# Substitutions in a helical minibinder against a DUF1540 protein

The target is a DUF1540 domain-containing protein from Clostridium, and the sequence used may represent a single domain of it. The binding site spans short strands and neighbouring loops, where exposed tyrosines lie among polar and charged side chains.

Target sequence: MTKLKCDARSCAYNNDYYCCINSIQVGGKEATHKSSTCCDSFAEKTGTISNSNQTPNPHMEIACEATNCVYNEDYKCDASEVRISGDHAGKPRETECATFHYK

Starting binder, 70 residues: QSQQQQQQQQQLQELQNLTQKNFNETFKMIKEAKKKGGGPKSKELEKIFAKGRKTMKELHKKQLKLMKQQ

Folding the sequences together gives this model.
Amino acid sequence: MTKLKCDARSCAYNNDYYCCINSIQVGGKEATHKSSTCCDSFAEKTGTISNSNQTPNPHMEIACEATNCVYNEDYKCDASEVRISGDHAGKPRETECATFHYK
Amino acid sequence: QSQQQQQQQQQLQELQNLTQKNFNETFKMIKEAKKKGGGPKSKELEKIFAKGRKTMKELHKKQLKLMKQQ
Repeated sequence: MTKLKCDARSCAYNNDYYCCINSIQVGGKEATHKSSTCCDSFAEKTGTISNSNQTPNPHMEIACEATNCVYNEDYKCDASEVRISGDHAGKPRETECATFHYK
Repeated sequence: QSQQQQQQQQQLQELQNLTQKNFNETFKMIKEAKKKGGGPKSKELEKIFAKGRKTMKELHKKQLKLMKQQ
């Protein structure tokens, strides 16, 4: 289980910097630096969406395409902590995995 | 009011259980395929991951739809 913090407050799943879904998909096939990664599970908050009644889970399952990352074990992230950045993201590509580290 | 909230929470819990099951099955199959000589970039592992990713996207769409009903 990985502890996840997410700065993308514009995401429908974000509740106070935590994620309300229990798994995310991180993109970045062939990424060599963090700016080429993203949270593919990002969904822009539009209309009347409420996650205030959702209990955020700080511990996450993370599936990740970025096989060049030192924490990637066969498409699974084995880092103890992950941070997703993207403070005004409107789409997945405007987010990134800030924990990414090239092998 | 309270029954509606309980039904929605049950539906969300069921979706979370399905996402956990999909995650576990995907990585069980990846582990098994790796024992047969697959590496992290092999086409077999890629196909298993892609299938799991597609199912996960469908489950997350259902979860988002339930959240919009609030």

The binder's two helices lie across a surface running from the target's Y13 and I21, past Q25, to A63 and Y75. All structures and binding outcomes here are computed predictions, with no affinity measurements behind them. Substitutions are always in the binder, and each mutant is compared with the parent, the best design so far.

## 1. F27N, F49P and M56S

The parent's F27 packs against target A63, Y75 and K76, F49 against target A63, C64, E65 and Y75, and M56 against target Q25. The mutant is predicted to bind far worse. N27 only hydrogen-bonds to K76, P49 loses A63 and C64, and S56 hardly reaches the target. Lost hydrophobic packing is a likely cause, and proline may also distort the second helix.

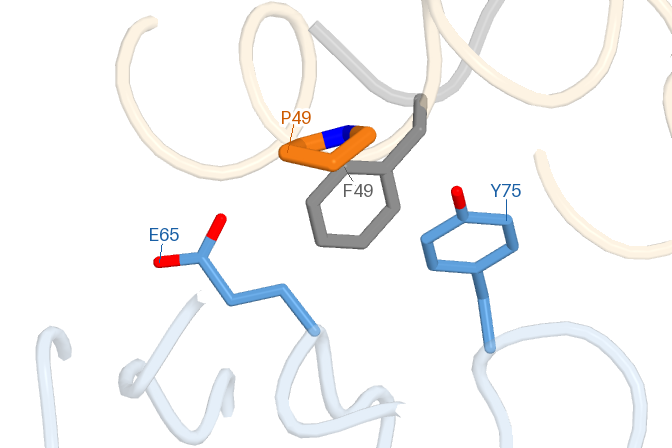
F49P beside target E65 and Y75, with the parent laid onto the new pose, the old side chain gray, the new one orange and target residues blue. Here and below, any dashes link polar atoms that lie close in one sampled model; the text goes by what most predictions agree on, which may be fewer bonds.

## 2. Q16S, E46D and K68R

Q16 makes a backbone hydrogen bond to target N22, E46 forms a salt bridge with target K29, and K68 rests on target I49. Computed binding is essentially unchanged. S16 adds a hydrogen bond to N22, while D46 and R68 switch to hydrogen bonds with target Y75 and the backbone of target E44, respectively. These may compensate for the contacts lost.

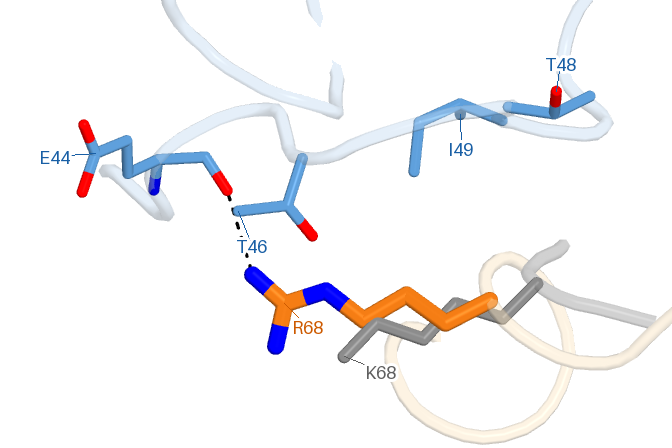
K68R with target E44, T46, T48 and I49.

## 3. Q20M

Q20, in the first helix, hydrogen-bonds to target E61. With methionine here, predicted binding stays about level. M20 packs against target N22 and E61, apparently an even exchange for the polar contact.

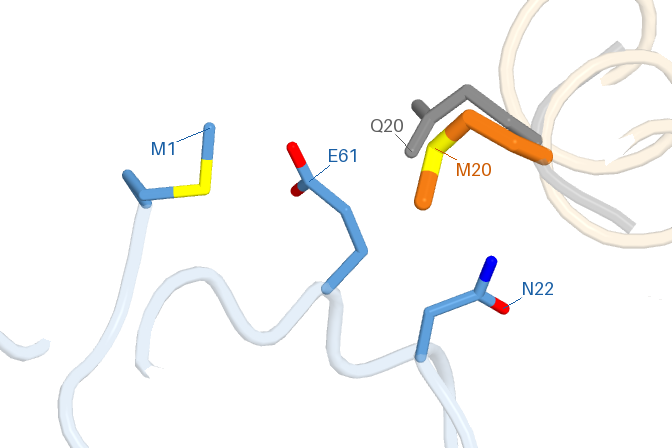
Q20M with target M1, N22 and E61.

## 4. Q16G, K41F and E46Y

Q16 bonds through its backbone to target N22, the loop residue K41 grazes target T67, N68 and Y75, and E46 pairs with target K29. Computed binding falls sharply, and no reliable pose emerges. Glycine may weaken the first helix, and two aromatics may suit poorly the places of charged residues, but no contacts are available to test either idea.

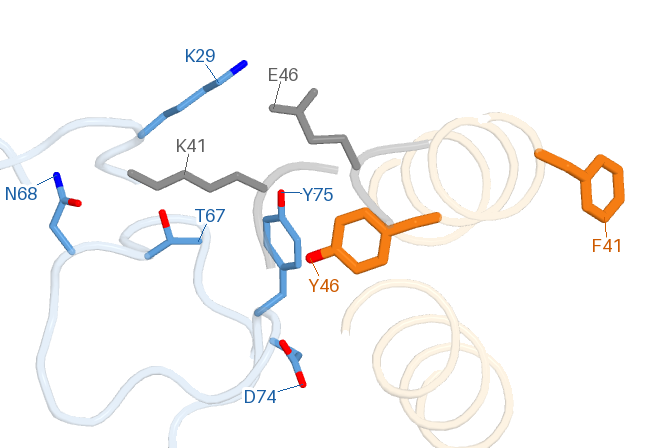
E46Y and K41F near target K29, N68 and Y75, with the mutant laid onto the parent's pose.

## 5. F23D, K34L and R53Q

F23 packs on target E61, I62, A63 and K76. K34 forms a salt bridge with target D74, and R53 forms one with target D40 while lying against Q25. The mutant is predicted to bind about as well, but in a different pose. D23 now hydrogen-bonds to target S23, Q25 and S41, Q53 bonds to target Q25, D40 and E65, and L34 packs on D74. The result therefore says little about whether the original pose can spare F23.

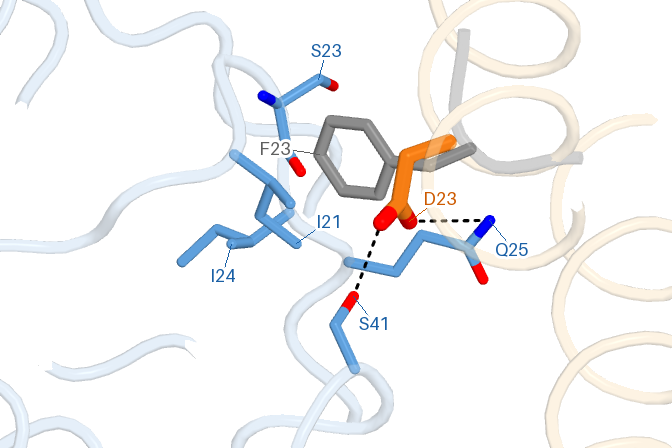
F23D with target S23, I24, Q25 and S41, the parent laid onto the new pose.

## 6. P40M, F49Y and H60Q

P40 makes a backbone hydrogen bond to target Y75, which F49 also contacts. H60 packs on target I21 and hydrogen-bonds to target Y13 and S23. Computed binding hardly moves. M40 finds no stable partner, Y49 packs on target A63, E65 and Y75, and Q60 keeps both hydrogen bonds and adds target S41. Retaining the ring at 49 and the polar group at 60 probably preserves their roles.

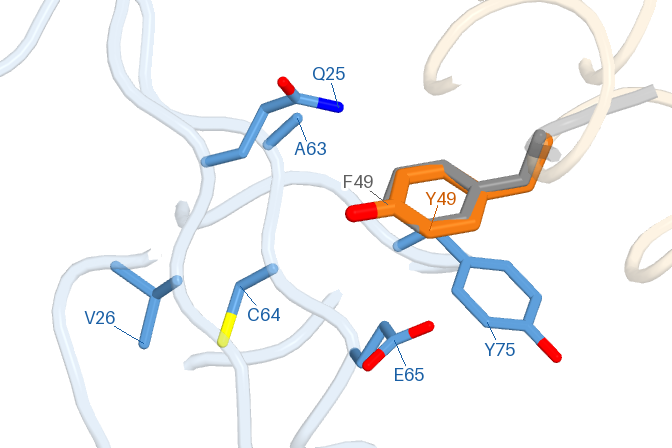
F49Y with target A63, C64, E65 and Y75.

## 7. F23I, E46A and F49L

F23 and F49 flank target A63, and E46 pairs with target K29. This mutant is predicted to bind much worse and cannot be placed with confidence. Isoleucine and leucine are hydrophobic but lack a ring's broad face, which may matter here, although the lost charge at 46 could also contribute.

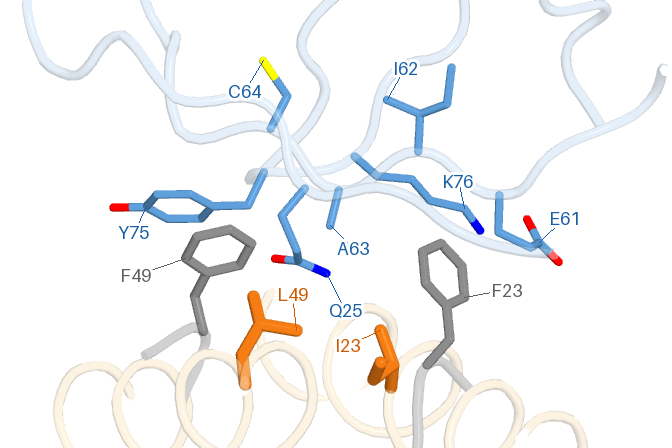
F49L and F23I near target E61, A63 and Y75, with the mutant laid onto the parent's pose.

## 8. Q63G, L64E and K68R

Q63 brushes target C20 and I21, L64 packs on target Y13, and K68 on target I49. Computed binding goes down. G63 scarcely meets Y13, E64 trades packing on Y13 for a backbone hydrogen bond and contact with target A43, and R68 keeps I49 while bonding to target E44 and T46. Since mutant 2 tolerates K68R, the likelier causes are glycine in the helix or a charge replacing leucine.

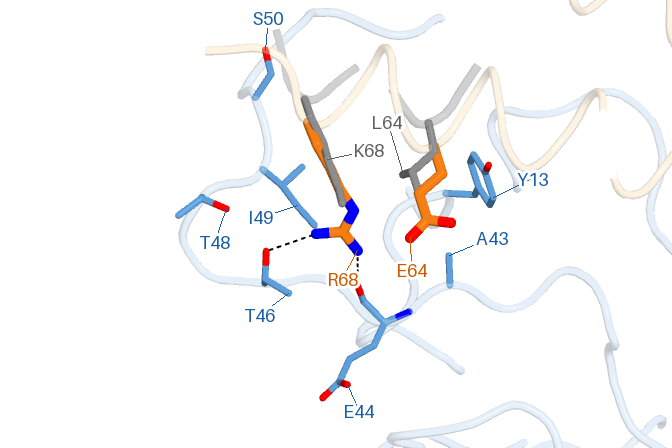
K68R and L64E with target Y13, A43, E44, T46 and I49.

## 9. F27E, K41A and L64R

F27 covers target A63, Y75 and K76, K41 lies loosely by target N68, and L64 rests on target Y13. Predicted binding drops steeply, leaving no dependable pose. Placing charges at hydrophobic contacts on both ends of the interface is a plausible explanation.

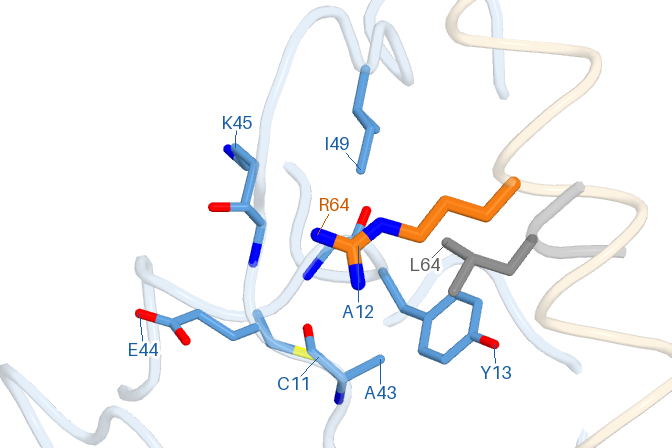
L64R near target A12, Y13, A43 and I49, with the mutant laid onto the parent's pose.

## 10. Q5S, L12N and K41M

Q5 has no lasting target contact, L12 just reaches target Q54, and K41 grazes the target's T67, N68 and Y75. The mutant is predicted to bind worse. S5 and M41 make no consistent contact, and N12 only skims target I49. The pose shifts, drawing the first helix onto target Y13 and I21 while R53 and M56 lose their packing on target Q25. The contacts do not reveal why such peripheral changes move the binder.

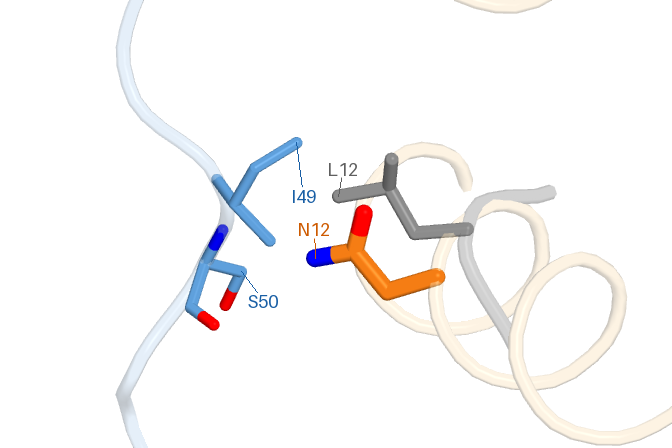
L12N with target I49 and S50, the parent laid onto the new pose.

## 11. H60Q

H60 sits on target I21 and hydrogen-bonds to target Y13 and the backbone of S23. Glutamine leaves computed binding much the same. As in mutant 6, Q60 retains those bonds and exchanges the I21 packing for a bond to target S41, suggesting that the histidine ring is dispensable.

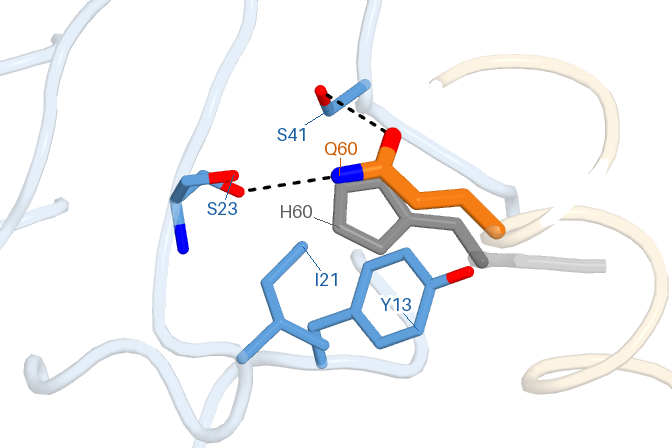
H60Q with target Y13, I21, S23 and S41.

## 12. I30R, E46V and L64F

I30 packs on target Y75, E46 pairs with target K29, and L64 packs on target Y13. Computed binding goes down a long way. Yet R30 still contacts Y75 and bonds to the target backbone there, and F64 spreads across target A12, Y13, A43 and I49. V46 loses the salt bridge, and binder T19 its bond to target N22. These losses may contribute, but the contacts do not account for so large a decline.

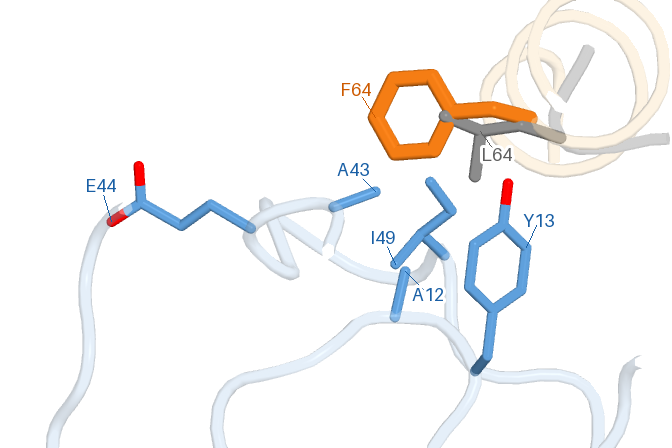
L64F with target A12, Y13, A43 and I49.

## 13. E46F, F49M and H60N

E46 pairs with target K29, F49 spans target A63 to E65 and Y75, and H60 engages target Y13, I21 and S23. Together the substitutions are predicted to weaken binding. F46 makes only glancing contacts, M49 keeps just Y75, and N60 just the backbone bond to Y13. Asparagine may be too short to reach S23 as glutamine does, although all three positions lose contacts.

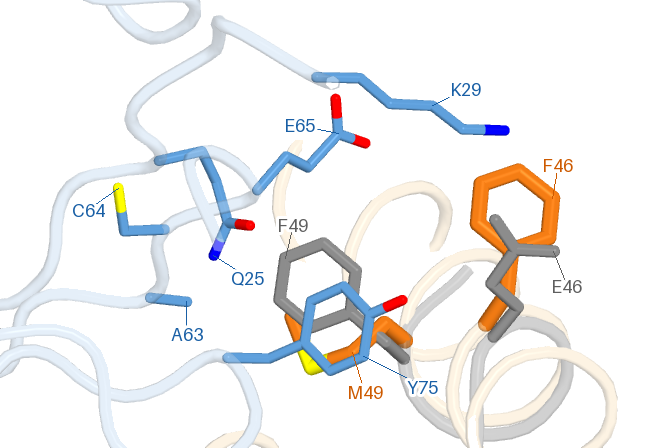
F49M and E46F with target K29, A63, E65 and Y75.

## 14. Q63Y

Q63, late in the second helix, makes only faint contact with target C20 and I21. With tyrosine here, computed binding goes up, and the mutant becomes the parent. Y63 packs against target Y13 and I21 and hydrogen-bonds to target Q54, while binder Q16 gains contacts with target I21 and N22. Tyrosine probably suits this underused patch because its ring covers nonpolar surface and its hydroxyl can meet a polar neighbour.

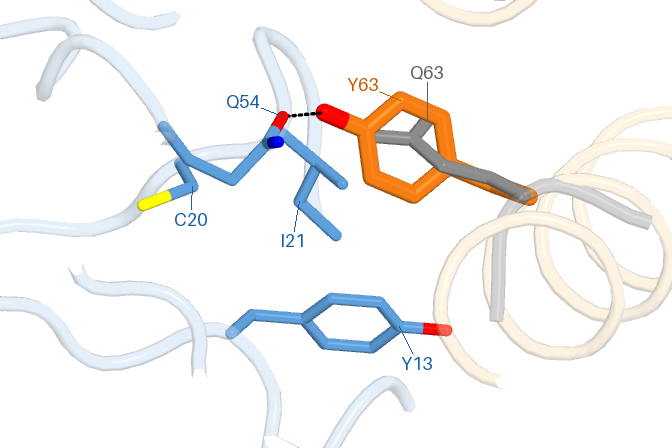
Q63Y with target Y13, C20, I21 and Q54.

## 15. F27M

In the new parent, F27 still packs on target A63, Y75 and K76. The methionine mutant is predicted to bind worse. M27 keeps A63 and Y75 but loses K76, and binder R53 loses its salt bridge to target D40. Binder I30 and L45 gain packing on Y75, evidently too little to compensate in this background.

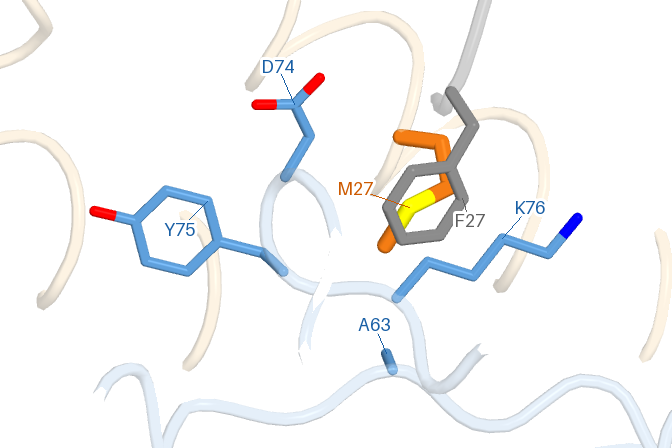
F27M with target A63, D74, Y75 and K76.

## 16. T19H, R53S and M67I

T19 hydrogen-bonds to target N22, R53 packs on target Q25 and pairs with D40 and E65, and M67 lies on target Y13 and I49. Predicted binding shows no clear change. H19 makes little contact, S53 bonds to Q25, and I67 packs on target I49 and Q54. New contacts from the first helix to target N22 and N53 may offset the lost salt bridges.

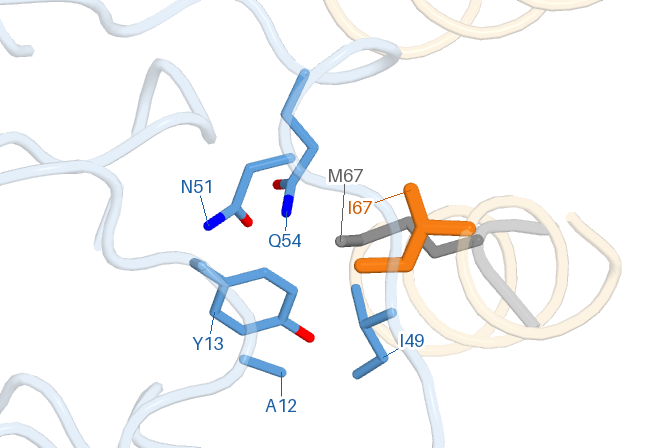
M67I with target Y13, I49, N51 and Q54.

## 17. Q20M, F27M and F49Y

Q20 contacts target E61, F27 packs on target A63, Y75 and K76, and F49 on target A63, E65 and Y75. The mutant is predicted to bind better, and all three substitutions are kept. M20 packs on target N22 and E61, M27 now retains K76, and Y49 adds target C64. Binder I30 and L45 also pack on Y75. Earlier, Q20M alone and a mutant containing F49Y are neutral, and F27M alone is unfavorable. The gain may thus come from the residues fitting together, and none can take sole credit.

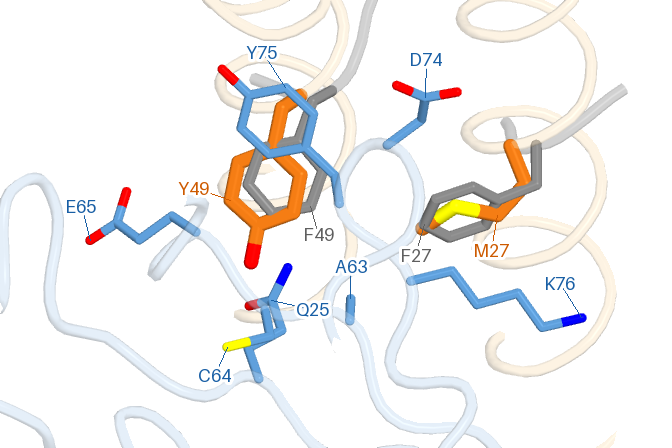
F49Y and F27M with target A63, C64, E65, Y75 and K76.

## What the predictions favor

The best design carries Q20M, F27M, F49Y and Q63Y. It has a confidently modelled interface and is predicted to bind far better than the starting binder.

Final sequence: QSQQQQQQQQQLQELQNLTMKNFNETMKMIKEAKKKGGGPKSKELEKIYAKGRKTMKELHKKYLKLMKQQ

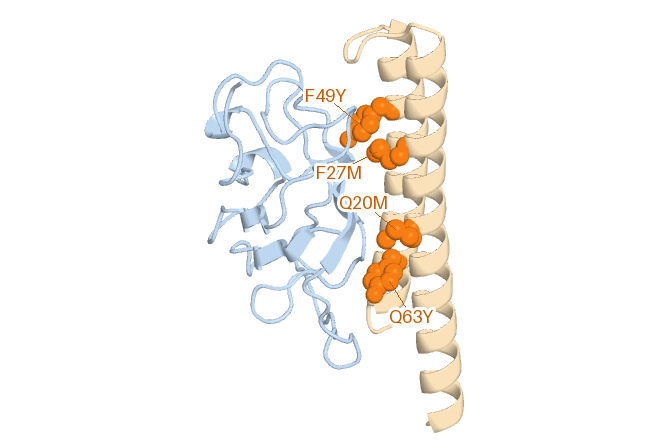
The final complex, with the target pale blue, the binder pale orange and side chains differing from the start shown as orange spheres.

The predictions favor hydrophobic cover on two target patches. Around the target's A63, Y75 and K76, binder positions 23, 27 and 49 provide it, supported by I30 and L45. An aromatic ring suits 49, and the best design keeps one at 23. Position 27 takes phenylalanine, or methionine when accompanied by M20 and Y49. Around the target's Y13 and I21, tyrosine at binder position 63 gives the only isolated improvement, alongside L64 and M67.

Among the binder's polar contacts, histidine or glutamine at 60 reaches the target's S23 backbone, and Q16 and T19 engage target N22. An acidic residue appears preferable at 46, whereas the salt bridges of R53 seem replaceable.

The predictions argue against polar or charged residues at 27, nonaromatic residues at 49, uncharged replacements at 46, glycine or proline within the helices, and replacing K41 or L64. These cautions remain tentative, because each rests on mutants carrying several substitutions.